Student: The target is the immunity protein Imm1 from Pirellulaceae: MLKLQSIQDFHDVSDASELAGLLERLIAPDGTGAFWLHRDGECELALFLNGRRAAVYRSTDGSWSSTPHASDDDCEQFRLENGQIDDFPLSQCVPTADGIAAFLATARTGQLSGNIAWD

The starting binder is this nanobody: QVQLQESGGGLVQAGGSLRLSCAASGGKGSIRTVAWFRQAPGKAREFAAGIITFLNKTDYEDSVKGRFTISRDNAKNTMYLQMNSLKPEDTAVYYCAADRKKYPGDLSPEDYYDYWGKGTQVTVSS

Structure prediction before any mutation:
């Protein structure tokens, strides 16, 4: 059973193909959002958007989206649940469209997407 | 390079409450995983509570579940452990532990944490 968690709600998803349309509805007008994909009650994939960049995390193996030549020390801020703001290093951030595509492709196939580097 | 400093320990009567703080300094970027471990006299150090900030996930040892709450300040790099309904068996040195990059799933193994505080004593009298 797939569920997409947004900051304020859980959304039932019958099939990973529904995720693109759901994200379009749930991403804020300023391009921000945070999303956790749950399979059978366990988070397997997360997508973070701050209006400038994206970060993607797969919890099953601990993989992060990667921009290998970007700074490990400079960070972008992402808003998460309960008003929390987390810093992710630029080396874990990718362009927004690439991060969304990576999240969707990885959810659909079960394989880390080929459109970005992963670390 | 990250340094962790616990505070908020002390002596309290059974049934009372304490709030522990863990302040991080000396590093860049947010702490991603924080755990509180505790070590009672003569016992091995054990996991009490943990949080993975970017997964909206908390976890608690069964003996503290419902009584302890781990939380994060809106200000960066400070985490808290609210301990309510304290019992004499909660007497221990409480350690904050943290990791910055990856979390391999289970919060309880001590080996997953690169940074440790020096601990703060909590003593619960009967």
């Amino acid at each position: 059973m797939l569920k997409l968690q947004s900051i304020q709600d859980f959304h039932d998803v019958s099939d990973a193909s529904e995720l693109a349309g759901l994200l379009e509805r749930l991403i804020a007008p300023d391009g921000t959002g945070a999303f956790w994909l749950h399979r059978d009650g366990e988070c397997e994939l997360a997508l973070f958007l701050n209006g400038r960049r994206a970060a993607v995390y797969r919890s099953t193996d601990g993989s992060w989206s990667s921009t290998p030549h970007a700074s490990d020390d400079d960070c972008e801020q992402f808003r998460l649940e309960n008003g929390q703001i987390d810093d992710f290093p630029l080396s874990q951030c990718v362009p927004t469209a690439d991060g969304i595509a990576a999240f969707l492709a990885t959810a659909r196939t079960g394989q880390l997407s080929g459109n970005i580097a992963w670390d | 390079q990250v340094q962790l400093q616990e505070s908020g320990g002390g002596l309290v009567q059974a049934g009372g409450s304490l709030r522990l703080s863990c302040a991080a300094s000396g590093g860049k970027g947010s702490i991603r995983t924080v755990a509180w471990f505790r070590q009672a006299p003569g016992k091995a150090r054990e996991f009490a509570a943990g949080i993975i900030t970017f997964l909206n996930k908390t976890d608690y040892e069964d003996s503290v579940k419902g009584r302890f709450t781990i939380s994060r300040d809106n200000a960066k790099n400070t985490m808290y452990l609210q301990m309510n309904s304290l019992k004499p068996e909660d007497t221990a040195v409480y350690y904050c532990a943290a990791d910055r990059k990856k979390y391999p799933g289970d919060l309880s193994p001590e080996d997953y944490y690169d940074y440790w505080g020096k601990g703060t004593q909590v003593t619960v009298s009967s």

Tutor: All structures and binding outcomes here are computed predictions, and none has been measured.

Student: Weaker or stronger: the binder with arginine 32 to tyrosine, phenylalanine 54 to leucine, asparagine 56 to leucine and tyrosine 103 to asparagine?

Tutor: Predicted weaker than the starting design, which stays our reference. There, binder Phe54 nestles against the target's aromatic Phe48, Tyr57 and Trp64, while binder Arg32 lies against target Trp64 and Phe88 and hydrogen-bonds to Gln92. Leucine may fill that aromatic patch poorly, but the variant has no reliable pose, and no mutation can be singled out.

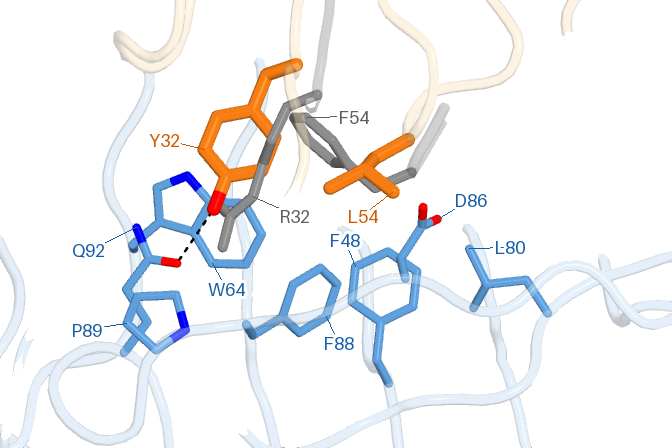
Phenylalanine 54 to leucine and arginine 32 to tyrosine, old side chains gray and new orange, with target residues including Phe48, Trp64 and Phe88 in blue. Throughout, dashed lines are the polar contacts of just the one model drawn; only those that persist from model to model count as bonds in the text.

Student: Should I prioritize glycine 29 to isoleucine, arginine 32 to tyrosine, threonine 53 to serine and leucine 55 to glycine?

Tutor: No, predicted binding falls. Binder Leu55 rests on target Tyr57, and glycine has no side chain to cover that ring. Replacing Arg32 could also cost something, though the variant's placement is too uncertain to tell.

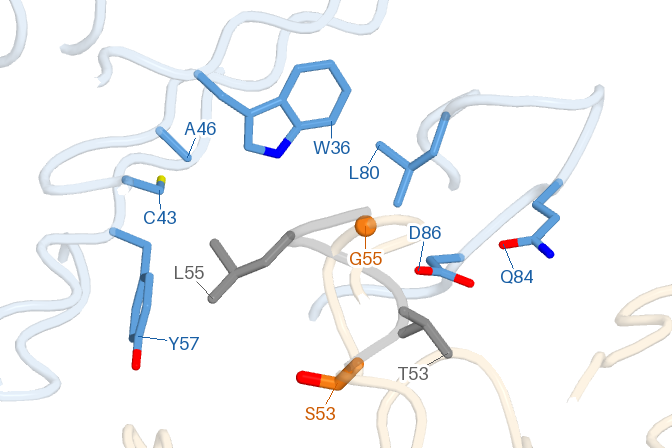
Leucine 55 to glycine and threonine 53 to serine, overlaid on the reference pose, with target Trp36, Tyr57 and Gln84.

Student: What affinity change is expected from serine 30 to threonine with glycine 105 to serine?

Tutor: A predicted decrease. Binder Ser30 sits against target Asp86 and Asp87, hydrogen-bonding to the latter's backbone, while binder Gly105 makes no lasting contact. Threonine keeps a hydroxyl, and without a dependable pose the drop is unexplained.

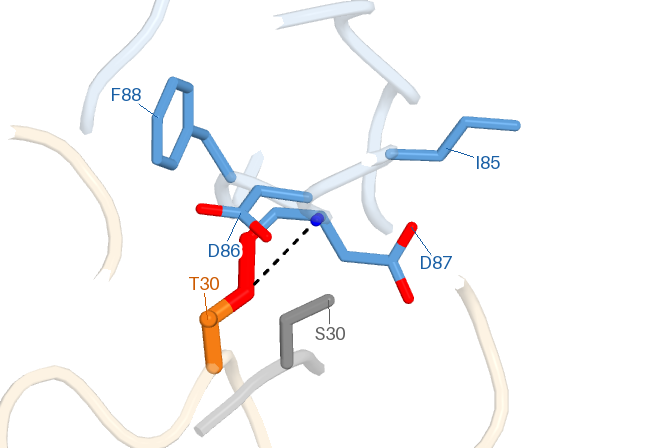
Serine 30 to threonine, with target Ile85, Asp86, Asp87 and Phe88.

Student: Weaker or stronger with lysine 28 to valine, serine 30 to threonine and tyrosine 112 to leucine?

Tutor: Weaker, by prediction. In the reference, Lys28 only grazes target Asp73, and binder Tyr112 has no stable contact. The new contacts are uncertain. Threonine 30 is shared with the previous variant, so its extra methyl might fit the starting interface poorly, but neither variant isolates it.

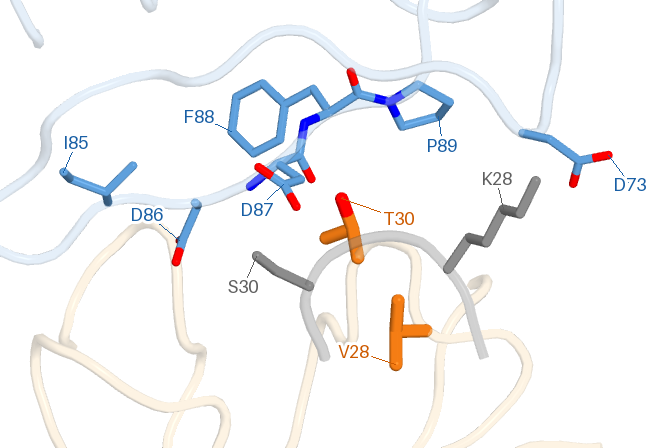
Serine 30 to threonine and lysine 28 to valine, overlaid on the reference pose, with target Asp73, Asp86 and Asp87.

Student: Is it worth prioritizing serine 30 to tyrosine, phenylalanine 54 to methionine, leucine 55 to phenylalanine and lysine 102 to tyrosine?

Tutor: No, modelled binding falls, and no clear pose emerges. Methionine is hydrophobic but lacks the flat ring that binder Phe54 presents to the target's aromatics. The new rings at the other positions might also crowd the interface.

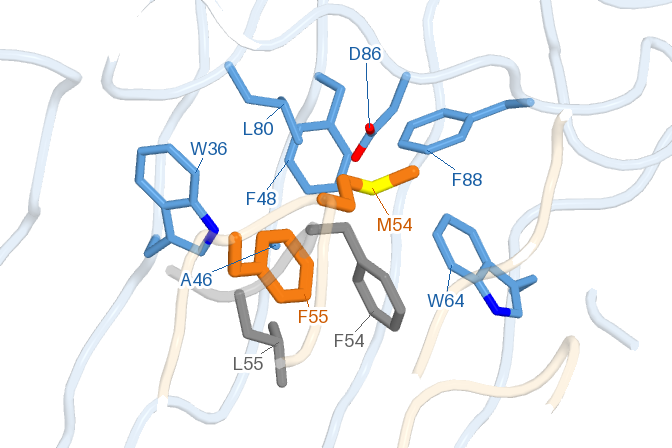
Phenylalanine 54 to methionine and leucine 55 to phenylalanine, overlaid on the reference pose, with target Trp36, Phe48 and Trp64.

Student: What should I expect from threonine 53 to arginine, leucine 55 to methionine and asparagine 56 to lysine?

Tutor: A decrease in computed affinity. In the binder's CDR2 loop, Thr53 brushes target Asp86, Leu55 meets target Tyr57, and Asn56 hydrogen-bonds to target Glu81. Positive charges near those acids look attractive, but salt bridges need suitable geometry, and there is no trustworthy pose showing any.

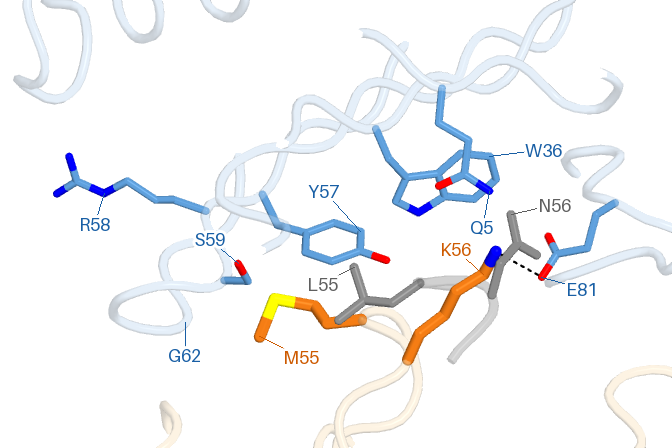
Leucine 55 to methionine and asparagine 56 to lysine, with target Trp36, Tyr57 and Glu81.

Student: Weaker or stronger with asparagine 56 to glycine and aspartate 99 to serine?

Tutor: Predicted weaker, so the starting design remains the reference. Glycine removes the side chain that bonds to target Glu81, while binder Asp99 has no persistent contact. With the variant's placement unresolved, I cannot separate their effects.

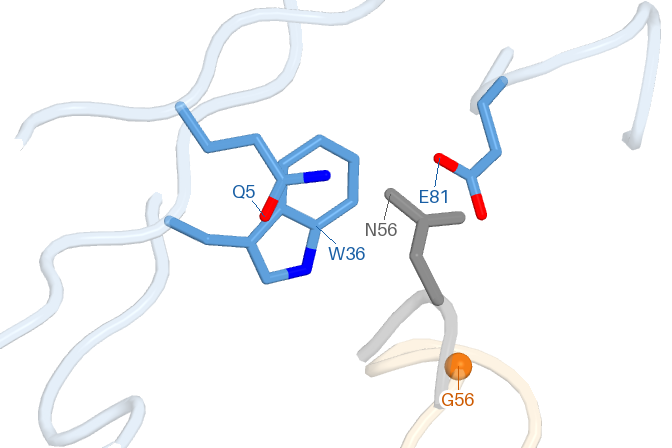
Asparagine 56 to glycine, with target Gln5, Trp36 and Glu81.

Student: Should I prioritize aspartate 99 to serine, tyrosine 103 to asparagine, leucine 107 to isoleucine and tyrosine 112 to leucine?

Tutor: Yes, predicted binding rises, and this becomes the reference. Binder Tyr103 only skimmed target Tyr57, whereas the smaller Asn103 sits against target Gly62 and hydrogen-bonds to its backbone. Next door, binder Lys102 now lies on target Trp64, bonds to it through its own backbone, and forms a salt bridge with target Asp119. Binder Arg32 leaves that tryptophan. The other mutated residues make no lasting contact, so the set may work by letting CDR3 settle differently.

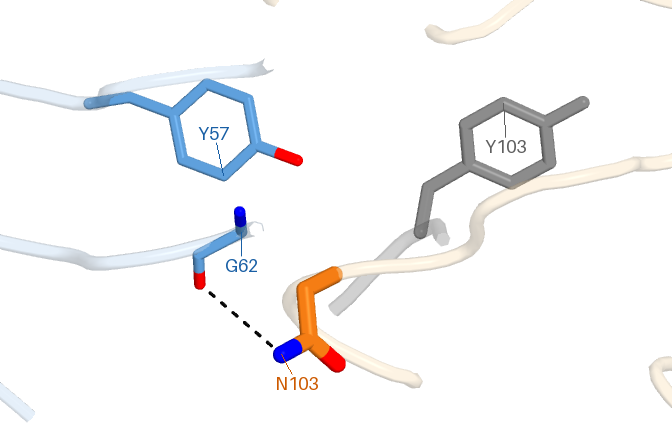
Tyrosine 103 to asparagine, with target Tyr57 and Gly62.

Student: What is the expected affinity change for lysine 28 to valine with aspartate 106 to proline?

Tutor: A predicted increase, and both are carried forward. Neither position holds the target before or after. Elsewhere, binder Gly29 gains a backbone-to-backbone hydrogen bond with target Asp87. Meanwhile, binder Arg32 loses its bond to target Gln92, Phe54 its packing against target Phe88, and Arg72 its salt bridge to target Asp86. Proline may stiffen CDR3, but the contacts alone don't explain the gain.

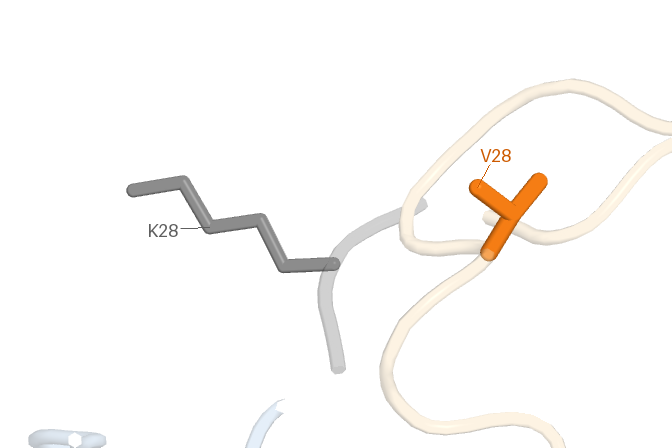
Lysine 28 to valine, with the old binder overlaid on the new pose and no target residue near enough to draw.

Student: Weaker or stronger with threonine 53 to proline, phenylalanine 54 to leucine and lysine 102 to serine?

Tutor: Far weaker in the prediction, with no reliable pose. Serine cannot replace lysine's charge beside target Asp119, and leucine gives up the ring in the aromatic patch. Proline could also distort the binder backbone where Thr53 bonds to target Gln84.

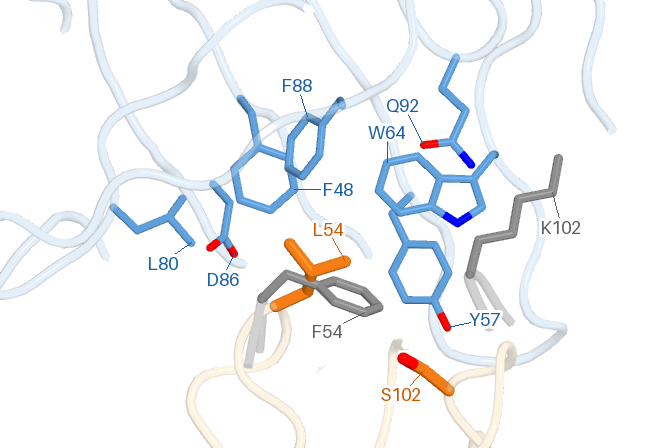
Phenylalanine 54 to leucine and lysine 102 to serine, with target Phe48, Tyr57, Trp64 and Gln92.

Student: Would you prioritize threonine 53 to glutamine, phenylalanine 54 to isoleucine and leucine 55 to phenylalanine?

Tutor: No, computed binding falls sharply. These binder positions normally engage target Gln84, Trp36, Phe48, Tyr57 and Trp64, and the variant cannot be placed with confidence. Moving the ring one position along keeps the loop hydrophobic, which suggests that shape matters too.

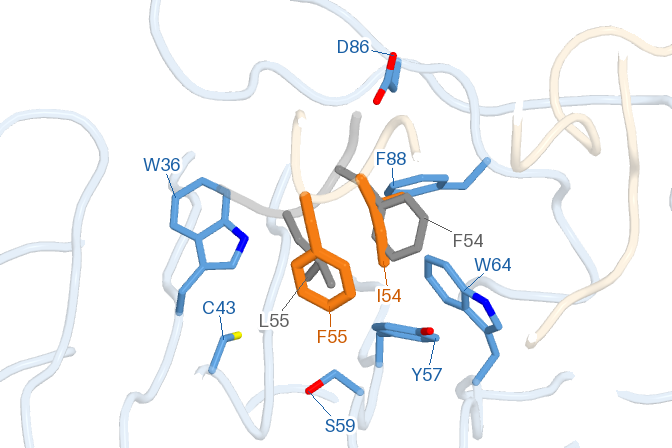
Phenylalanine 54 to isoleucine and leucine 55 to phenylalanine, with target Trp36, Tyr57 and Trp64.

Student: How is affinity expected to change with serine 30 to threonine and arginine 100 to threonine?

Tutor: Hardly at all, by prediction, so the reference stays. Binder residue 30 now only brushes target Asp87, as either serine or threonine, and residue 100 has no stable contact in either form. Such loose engagement plausibly leaves room for a methyl.

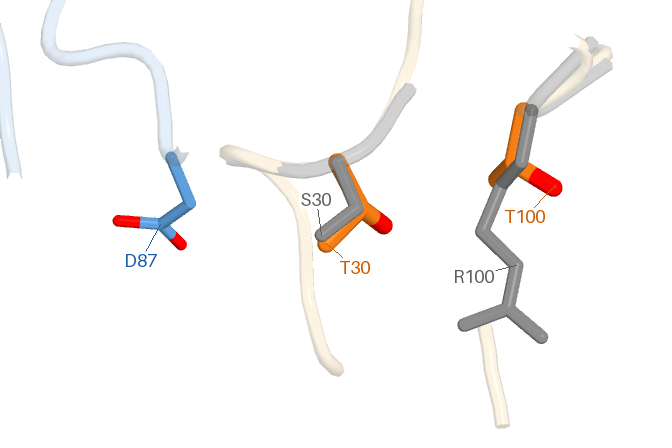
Serine 30 to threonine and arginine 100 to threonine, with target Asp87.

Student: Weaker or stronger with glycine 29 to lysine, serine 30 to aspartate and asparagine 103 to leucine?

Tutor: Predicted much weaker, and the pose is uncertain. Binder Asn103 hydrogen-bonds to target Gly62 and Trp64 in the reference, which leucine's side chain cannot do. Lysine may disturb Gly29's backbone pairing with target Asp87, and aspartate would bring a negative charge near that same acid.

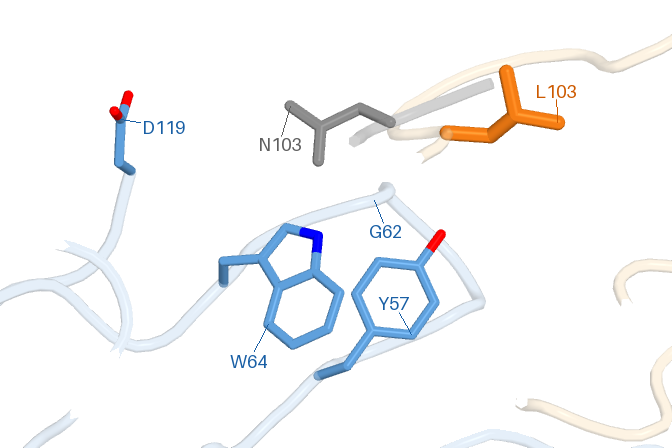
Asparagine 103 to leucine, with target Tyr57, Gly62, Trp64 and Asp119.

Student: Should I prioritize arginine 32 to valine, threonine 53 to glycine, phenylalanine 54 to leucine and asparagine 103 to histidine?

Tutor: No, modelled binding drops steeply. Binder Arg32 bonds to the backbone of target Asp87 and lies along Phe88, a reach valine lacks. The binder also loses its Phe54 ring again, and glycine may loosen CDR2. No convincing pose helps apportion the loss.

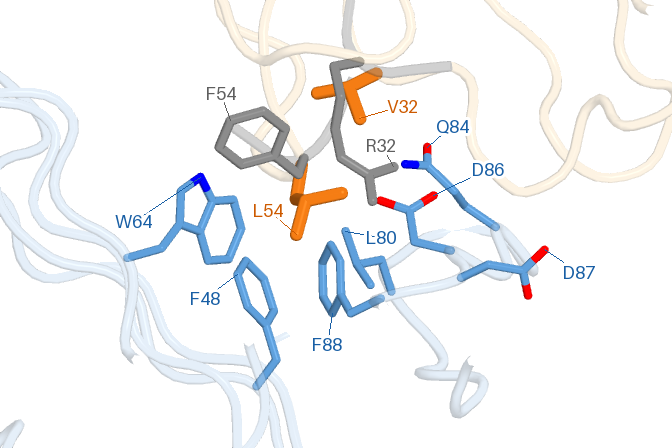
Phenylalanine 54 to leucine and arginine 32 to valine, overlaid on the reference pose, with target Phe48, Trp64, Asp87 and Phe88.

Student: What change is expected from glycine 29 to isoleucine, serine 99 to aspartate and proline 106 to aspartate?

Tutor: A large decrease in predicted affinity. Binder Ile29 merely grazes target Cys75, and both it and Arg32 lack the reference's bonds to the backbone of target Asp87. Arg32 bonds to target Gln92 instead, and binder Arg72 leans on target Gln84. The backbone pairing therefore looks valuable. However, it first appears in the variant introducing Pro106, so the reversions at 99 and 106 may contribute despite making no lasting contact.

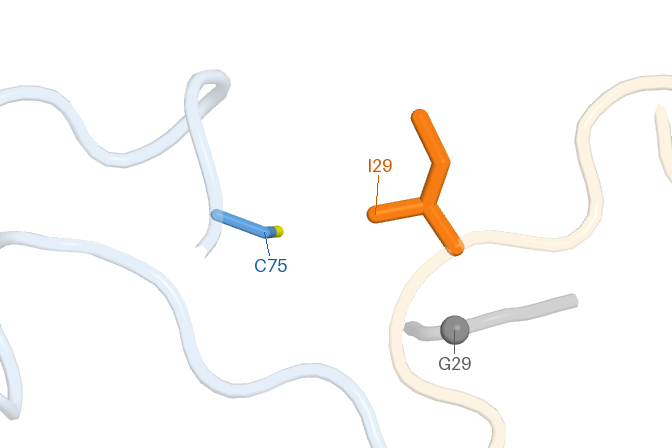
Glycine 29 to isoleucine, with the old binder overlaid on the new pose and target Cys75.

Student: Weaker or stronger with serine 30 to threonine, glycine 105 to serine and proline 109 to serine?

Tutor: Predicted stronger, making this the reference. Binder residue 30 still just skims target Asp87, positions 105 and 109 have no stable contact, and binder Asn103 loses its bond to target Trp64. None of that explains the gain. The first two mutations lower predicted binding in the starting design, so either Ser109 or the changed background seems to matter.

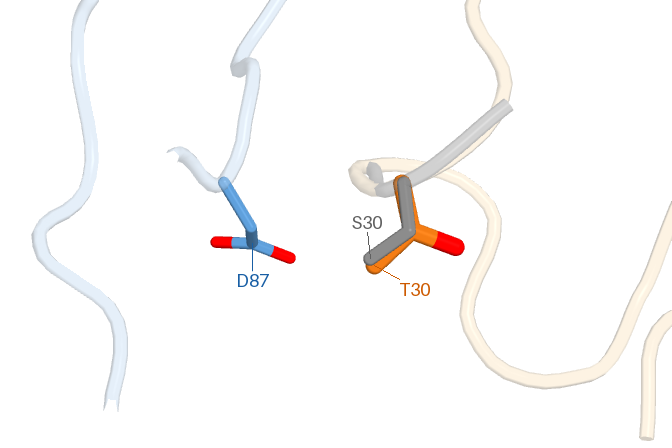
Serine 30 to threonine, with target Asp87.

Student: Does threonine 30 to serine with lysine 102 to valine deserve priority?

Tutor: No, predicted binding falls a long way, leaving no dependable pose. Short, neutral valine can neither stretch along target Trp64 as lysine does nor pair with target Asp119. That is the likelier cause, since earlier references accommodate Ser30, although the mutations come together.

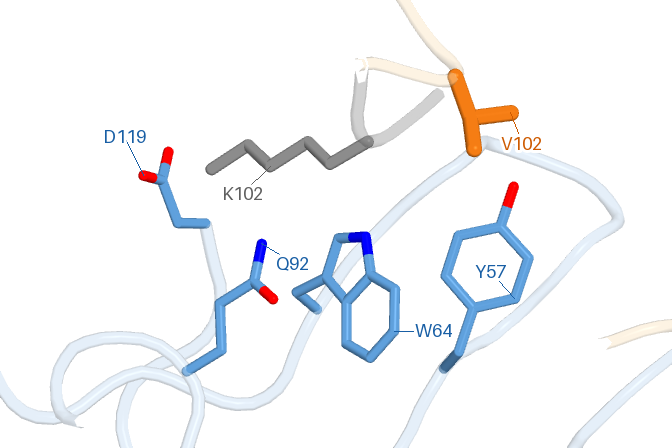
Lysine 102 to valine, with target Tyr57, Trp64, Gln92 and Asp119.

Student: What is the expected affinity change for valine 34 to methionine, asparagine 56 to glycine and arginine 100 to threonine?

Tutor: A computed increase, and all three are kept. Binder Asn56 now rests against target Glu81 without its original hydrogen bond, so losing that contact to glycine may cost less than in the starting design. Binder positions 34 and 100 have no persistent contact before or after, leaving the improvement unexplained.

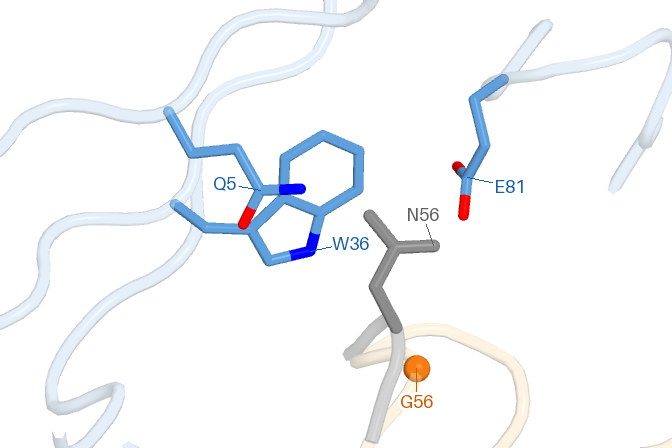
Asparagine 56 to glycine, with target Gln5, Trp36 and Glu81.

Student: Which design is best overall?

Tutor: That last variant, predicted to bind far better than the start, with a confidently modelled interface: QVQLQESGGGLVQAGGSLRLSCAASGGVGTIRTMAWFRQAPGKAREFAAGIITFLGKTDYEDSVKGRFTISRDNAKNTMYLQMNSLKPEDTAVYYCAASTKKNPSPISSEDLYDYWGKGTQVTVSS

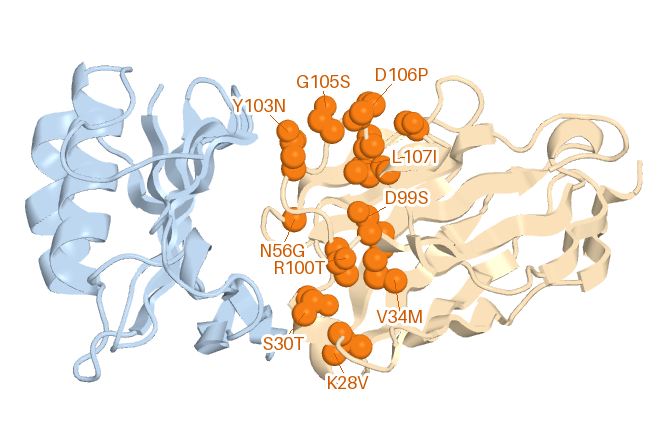
The final complex, with the target pale blue, the binder pale orange and side chains that differ from the start as orange spheres.

Student: What does this target want from a binder?

Tutor: The predictions favor phenylalanine at binder position 54, its ring against target Phe48, Tyr57 and Trp64 and its backbone bonded to Trp36, with the binder's aliphatic Leu55 alongside. They also favor the long, positive Lys102, lying against target Trp64 and Gln92 and pairing with Asp119.

Around these, they favor polar contacts. The binder's small Gly29 and long Arg32 hold the backbone of target Asp87, while the binder's Thr53 backbone and framework Arg72 and Asn74 bond to target Gln84. Binder Lys57 pairs with target Glu42.

They argue against swapping the Phe54 ring for an aliphatic chain, shortening Arg32 or Lys102, and enlarging Gly29, though each lesson is inferred from combined mutations. The predicted gains come from keeping those residues and varying positions at or beyond the interface's edge, where a mutation's effect appears to depend on its company.